User: A tryptophan sits among the helices at this site on bacterial holo-[acyl-carrier-protein] synthase. How does my nanobody meet it?

Target: MPIGLGVDIITISRMRDVLETGGKVFMDKVFTPWEQQRAETHPDRVAYLAMTFAAKEAIFKTFGIGWETGVQFKEIEVRDGEHGEPIPVLTGRFAELASGRDVSRVLLSLSYDGDYAVAVATLSK

Starting nanobody: QVQLQESGGGLVQAGGSLRLSCAASGNIFIIYRTGWYRQAPGKERELVAGITILGSTIYADSVKGRFTISRDNAKNTVYLQMNSLKPEDTAVYYCAVIKLSEDPNAPDEIYWGQGTQVTVSS

Predicted starting complex, target first:
Amino acid sequence: MPIGLGVDIITISRMRDVLETGGKVFMDKVFTPWEQQRAETHPDRVAYLAMTFAAKEAIFKTFGIGWETGVQFKEIEVRDGEHGEPIPVLTGRFAELASGRDVSRVLLSLSYDGDYAVAVATLSK
Amino acid sequence: QVQLQESGGGLVQAGGSLRLSCAASGNIFIIYRTGWYRQAPGKERELVAGITILGSTIYADSVKGRFTISRDNAKNTVYLQMNSLKPEDTAVYYCAVIKLSEDPNAPDEIYWGQGTQVTVSS
């Protein structure tokens, strides 16, 4: 039974603008080394990064915590599953929050079309 | 250093509307989240609404459907449109921004405005 639901939608063109102006600082703060490397092999690098960012925001929303908690974007890593499905890996403070709530599974679904990237996340025990 | 200038608070009757503004100046590069928090007497400060540099929004459940956050990138200003106001919305509203730390392992920097009073009479 799900105990949390989060959704986020962002524009790919805005991600492109932020990557251009924010450069390495934004990349290193938001995306793990694995995600950065994986983006280079994706057919649409910017769409991949947009979906990945939306995934982290959607997961963050499922926990219902405020921004002041100090958890970092890189404590959520979005990996490829065996069939290409997105698999979230939680570390650090986020992993502690999930354990404290008896969360056994975090599920993601990602998509993009046109200029929009969307992510949906659920938490279940 | 980031400086925040808030405006738009005041007294309004229940059912009315207010629009808050938060203008950011100074070293505003890589402010990735801007939001409104509120604190009623005797209560903890709570996030009301937030918007990211990428356009993602978040709202407290108590304000969904009534409040809308938006940003004007040209003016470096974030707005909170508050409609259908209720006495329970009475609080000091604070603008806050979260600026990414250049050290990828350091905590992000948070800057707060001075707050603006919103009072909703019944």

Expert: That is target W67, contacted by binder R33, I58 and I98. Elsewhere, binder L54 nestles among target I10, R14, M15, V18 and F53, while CDR3 gathers around target K29. Numbering runs sequentially along each chain, not by an antibody scheme. Every structure and binding verdict here is computed, not measured. Your starting sequence is the baseline until a mutant improves on it.

User: Would T57V with A106P hurt how this binder sticks to the target?

Expert: Yes, it's predicted to hurt. Binder T57 in CDR2 and A106 in CDR3 lose their backbone hydrogen bonds to target K61 and K29, respectively, and the pose shifts. Proline may constrain the loop unfavourably, but either mutation could be responsible.

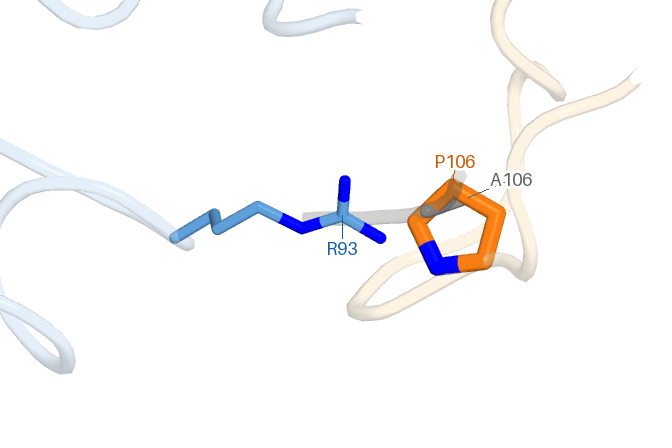
A106P near target R93, with the old binder laid onto the new pose, the old side chain gray, the new orange and the target blue. In every panel, a dashed line is a polar contact in that particular model; the text follows the consensus of the predictions, so the two can differ.

User: Does G50T with I98R favour binding or disfavour it?

Expert: Neither, the predictions suggest. In CDR3, R98 keeps isoleucine's contact with target W67, adds G70, and hydrogen-bonds to the backbone of W67 and V71. In CDR2, T50 finds no lasting partner and I58 leaves target W67, so gains and losses may cancel.

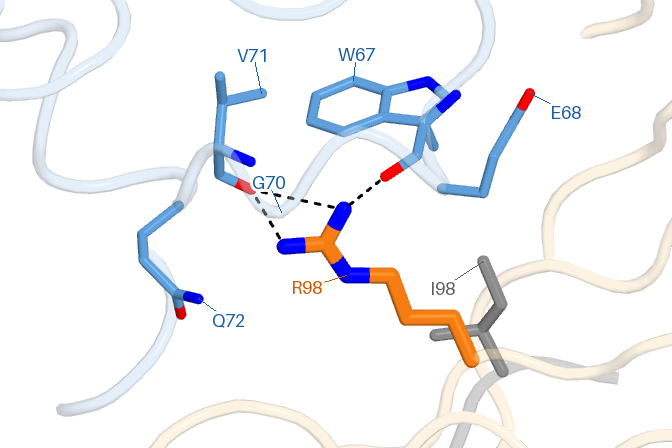
I98R with target W67, E68, G70, V71 and Q72.

User: Should I expect R33W with L100Q to leave binding intact, or change it?

Expert: Expect a large change for the worse. In the baseline, CDR1's R33 forms a salt bridge with target E57 and lies against W67 and F73, while CDR3's L100 meets target F26 and K29. The mutant cannot be placed reliably, so crowding by tryptophan and loss of leucine's hydrophobic contact are only possibilities.

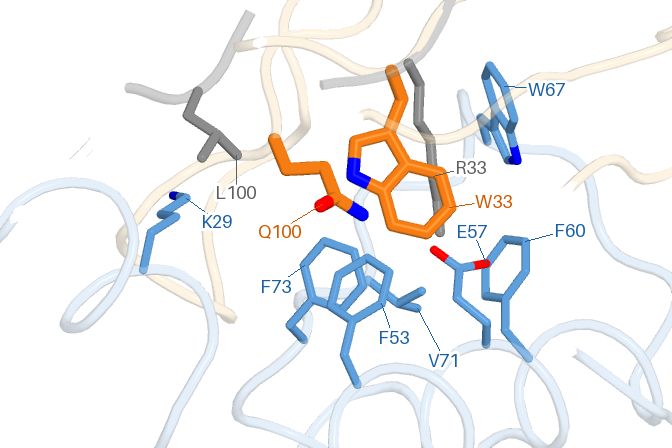
R33W and L100Q laid onto the earlier pose, near target K29, E57, W67 and F73.

User: Would ordering S101I give me a better binder than I have now?

Expert: No, a worse one, by prediction. CDR3's S101 only grazes target V25 and K29, and isoleucine finds no stable contact. Binder L47 and I53 gain packing, but CDR1 loses contacts with target V25, F73 and E57, suggesting an indirect cost of the added bulk.

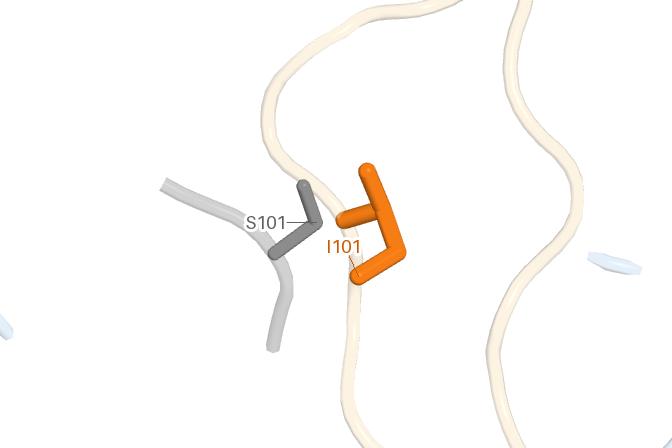
S101I with the old binder laid onto the new pose and no target residue close enough to draw.

User: Would S101P with P104V hurt binding?

Expert: Yes, it's expected to. These CDR3 positions, previously near target V25, D28 and K29, now form backbone hydrogen bonds with target Q72 and R93. Binder L100 comes away from target F26 and K29, so the loop seems to trade useful packing for less useful bonds.

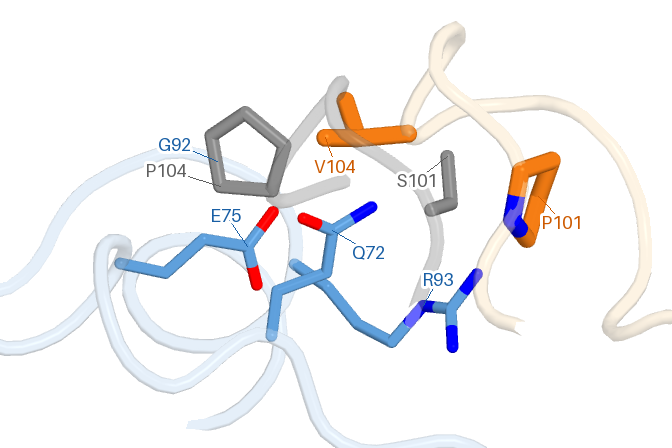
P104V and S101P near target Q72, E75, G92 and R93, with the old binder laid onto the new pose.

User: Does T34I with S56Y favour binding or disfavour it?

Expert: It strongly disfavours it in the prediction, which yields no trustworthy pose. In the baseline, CDR1's T34 merely brushes target W67, while CDR2's S56 hydrogen-bonds to target D8. Tyrosine may be too large to take serine's place, though its effect isn't isolated.

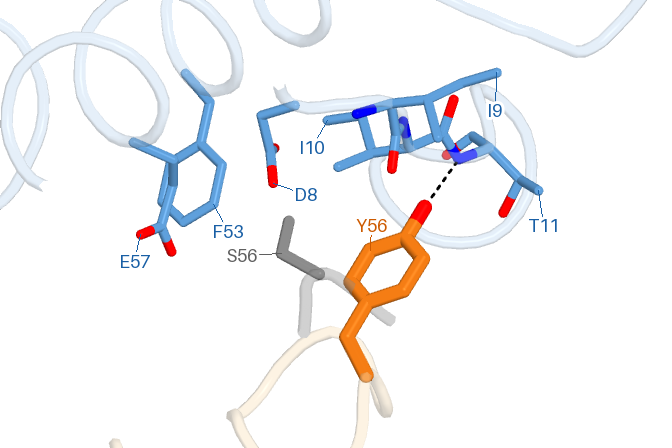
S56Y with target D8, I10, F53 and E57.

User: Should I expect G55L to leave binding intact, or change it?

Expert: Expect it to stay intact. CDR2's G55 skims target R14, and leucine makes no lasting contact, plausibly because it offers that charged side chain no polar partner. Binder R33 picks up target F60 without evident benefit.

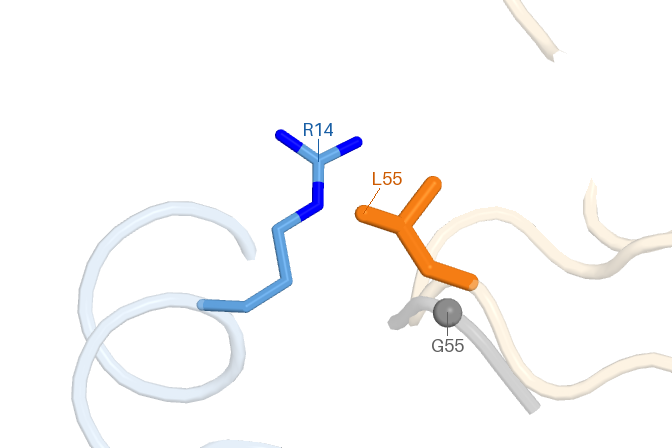
G55L beside target R14.

User: Would ordering S101G with N105T give me a better binder?

Expert: No, it's modelled as a worse binder. In CDR3, G101 gains a backbone hydrogen bond to target Q72, while T105 loses asparagine's faint contact with target K74. Binder I30 also leaves target V25. The loop may be rearranging, but the contacts don't single out a cause.

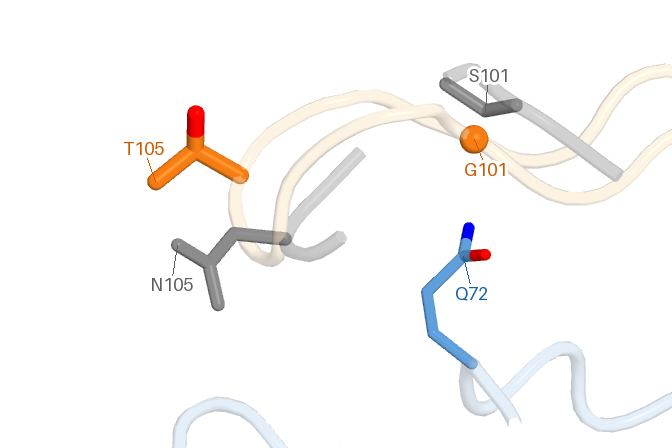
S101G and N105T near target Q72, with the old binder laid onto the new pose.

User: Would I51T with I58F hurt how it sticks?

Expert: No, no real effect is predicted. In CDR2, position 51 stays at the fringe of target W67, and F58 touches that ring less than isoleucine does. Framework L47 moves against the ring, perhaps compensating.

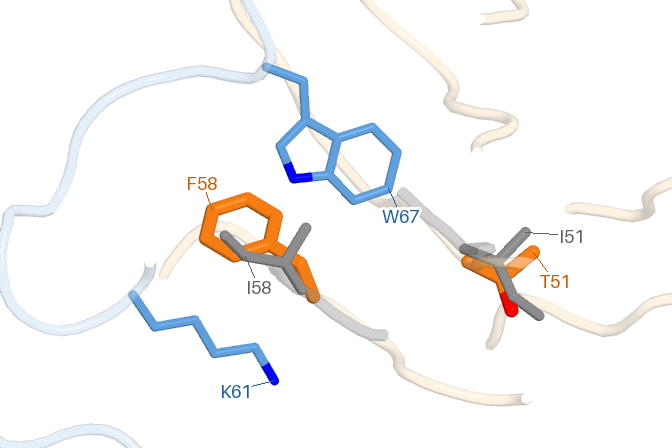
I58F and I51T with target K61 and W67.

User: Does G55H favour binding or disfavour it?

Expert: It's predicted to favour it. Where glycine hardly reaches target R14, histidine rests against it and forms a hydrogen bond. A neutral histidine ring can both lie along arginine and accept a bond from it, which may explain why it helps where leucine doesn't. G55H joins the baseline.

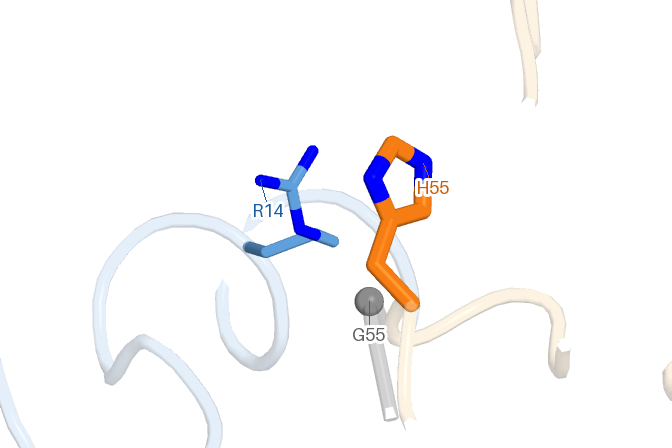
G55H beside target R14.

User: Should I expect Y32L with I58T to leave binding intact, or change it?

Expert: Expect a change for the better. CDR1's L32 keeps tyrosine's contact with target F73, while CDR2's T58 leaves target W67 and lightly touches K61. Framework Y37 gains a hydrogen bond to the backbone of target W67, although binder F29 and I30 lose some packing. Smaller side chains may let the nanobody settle better. Both mutations enter the baseline, their separate effects unknown.

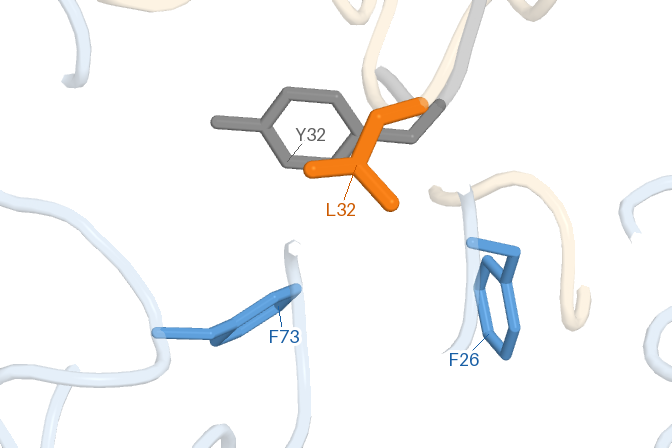
Y32L with target F26 and F73.

User: Would ordering I53N with S56G improve on that binder?

Expert: No, it's predicted to be much worse. In CDR2, N53 still meets target V18, but sets a polar amide against a hydrophobic side chain. G56 lacks serine's hydroxyl and loses the hydrogen bond to target D8. Either could outweigh the packing gained in CDR1.

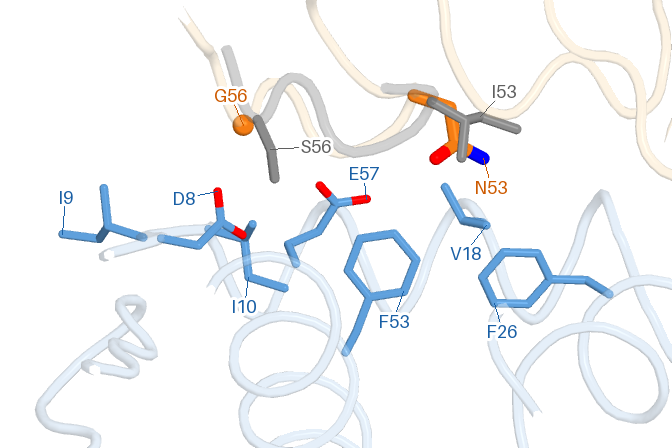
I53N and S56G with target D8, V18, F26 and F53.

User: Would R33K with S101G hurt binding?

Expert: No, it's actually predicted to help. Binder K33 stays against target W67 and F73 but gives up F60 and the E57 salt bridge, while G101 just brushes target V25. Binder I30 moves from target G22 to T21, and binder L32 and S56 gain target K29 and E57, respectively. That resettling may be the benefit. S101G also appears in an earlier, weaker mutant, so its own effect is unclear. Both mutations join the baseline.

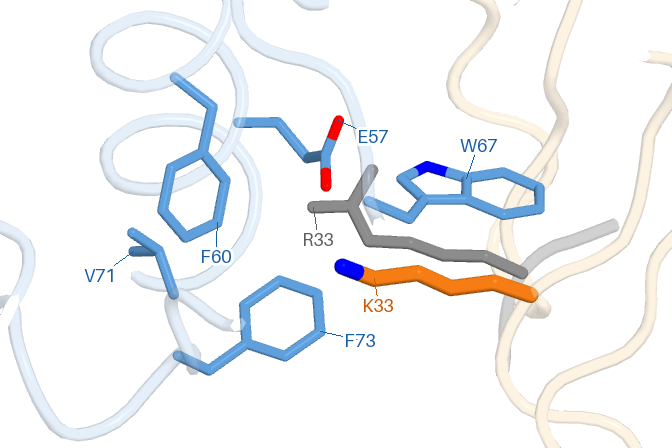
R33K with target E57, F60, W67, V71 and F73.

User: Does L32W with K33E favour binding or disfavour it?

Expert: It disfavours it heavily, as modelled. In CDR1, W32 reaches target V30 and F53 but leaves K29, and E33 loses target F73. Binder Y37 also loses its bond to the backbone of target W67. Glutamate may be repelled by nearby target E57, or tryptophan may wedge the surfaces apart.

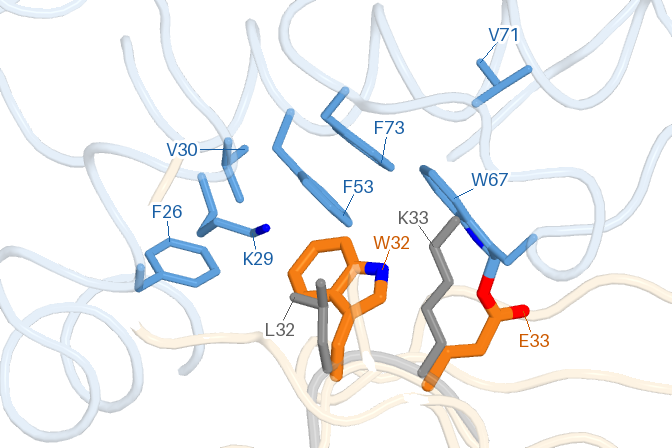
L32W and K33E with target F26, K29, V30, F53, W67 and F73.

User: Should I expect H55G with D108N to leave binding intact, or change it?

Expert: Expect it to become far worse. Returning to glycine removes histidine's hold on target R14, and CDR3's N108 reduces the salt bridge with target K29 to a hydrogen bond. Binder L32, Y37 and T52 lose contacts too. The earlier G55H result implicates the reversion, and the lost charge may add to it.

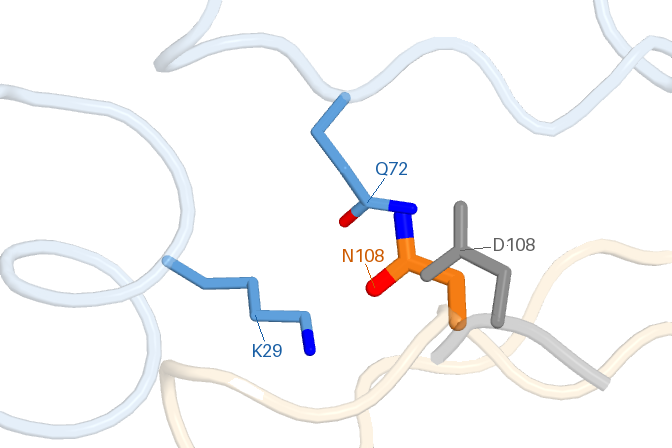
D108N with target K29 and Q72.

User: Would ordering I30L with T52L give me a better binder?

Expert: No, a much worse one is predicted. CDR1's L30 swaps target T21 for G22, V25 and F26. CDR2's L52 keeps target F53 and adds E57 and W67. Meanwhile, binder L32, S56 and L100 lose target K29, E57 and V25, respectively, so the leucines may be displacing well-placed neighbours.

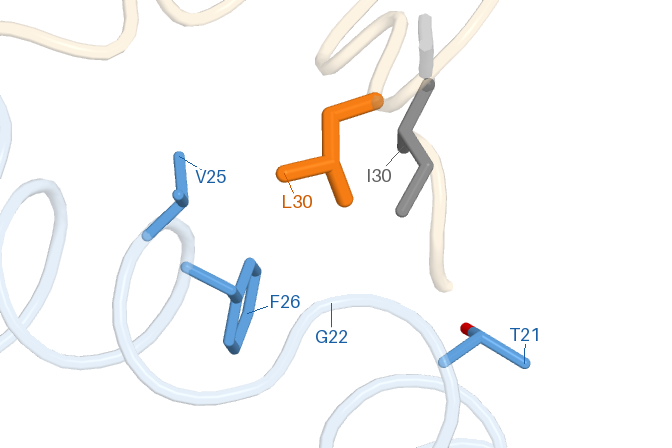
I30L with target T21, G22, V25 and F26.

User: Which design comes out best?

Expert: The baseline carrying Y32L, R33K, G55H, I58T and S101G. It is predicted to bind far better than the start, with a confidently modelled interface.

Final nanobody: QVQLQESGGGLVQAGGSLRLSCAASGNIFIILKTGWYRQAPGKERELVAGITILHSTTYADSVKGRFTISRDNAKNTVYLQMNSLKPEDTAVYYCAVIKLGEDPNAPDEIYWGQGTQVTVSS

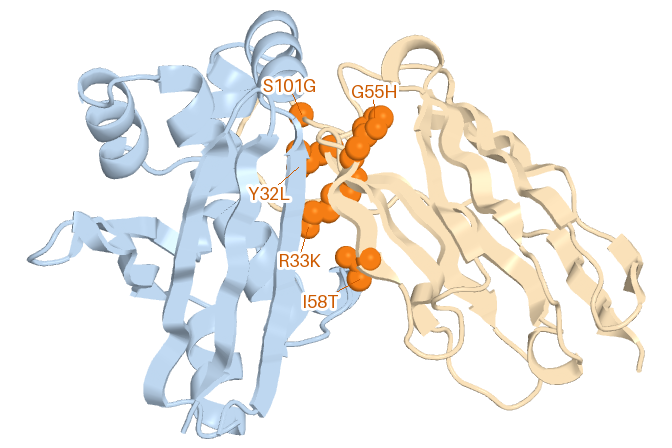
The whole final complex, with the target pale blue, the binder pale orange and side chains that differ from the start as orange spheres.

User: What does this target want from a binder?

Expert: The predictions favour a CDR2 with hydrophobic I53 and L54 against the patch around target V18, histidine at 55 for target R14, a small hydroxyl at 56 for target D8, and T57's backbone bond to target K61. Histidine is the only gain isolated by a single mutation, so the other preferences are less certain.

Around target W67, E68 and F73, they favour a moderate-sized hydrophobic residue at binder 32 and a slender, positive one at 33, supported by binder Y37, I98 and I110. A salt bridge to target E57 appears dispensable. CDR3 does best gathered around target K29, with hydrophobic L100, a small residue at 101, A106's backbone bond and acidic D108.

The predictions argue against bulk at binder 52, 56 or 101, tryptophan at 32 or 33, an acid at 33, and new prolines in CDR3. Extra contacts often fail to improve predicted binding when they displace existing ones.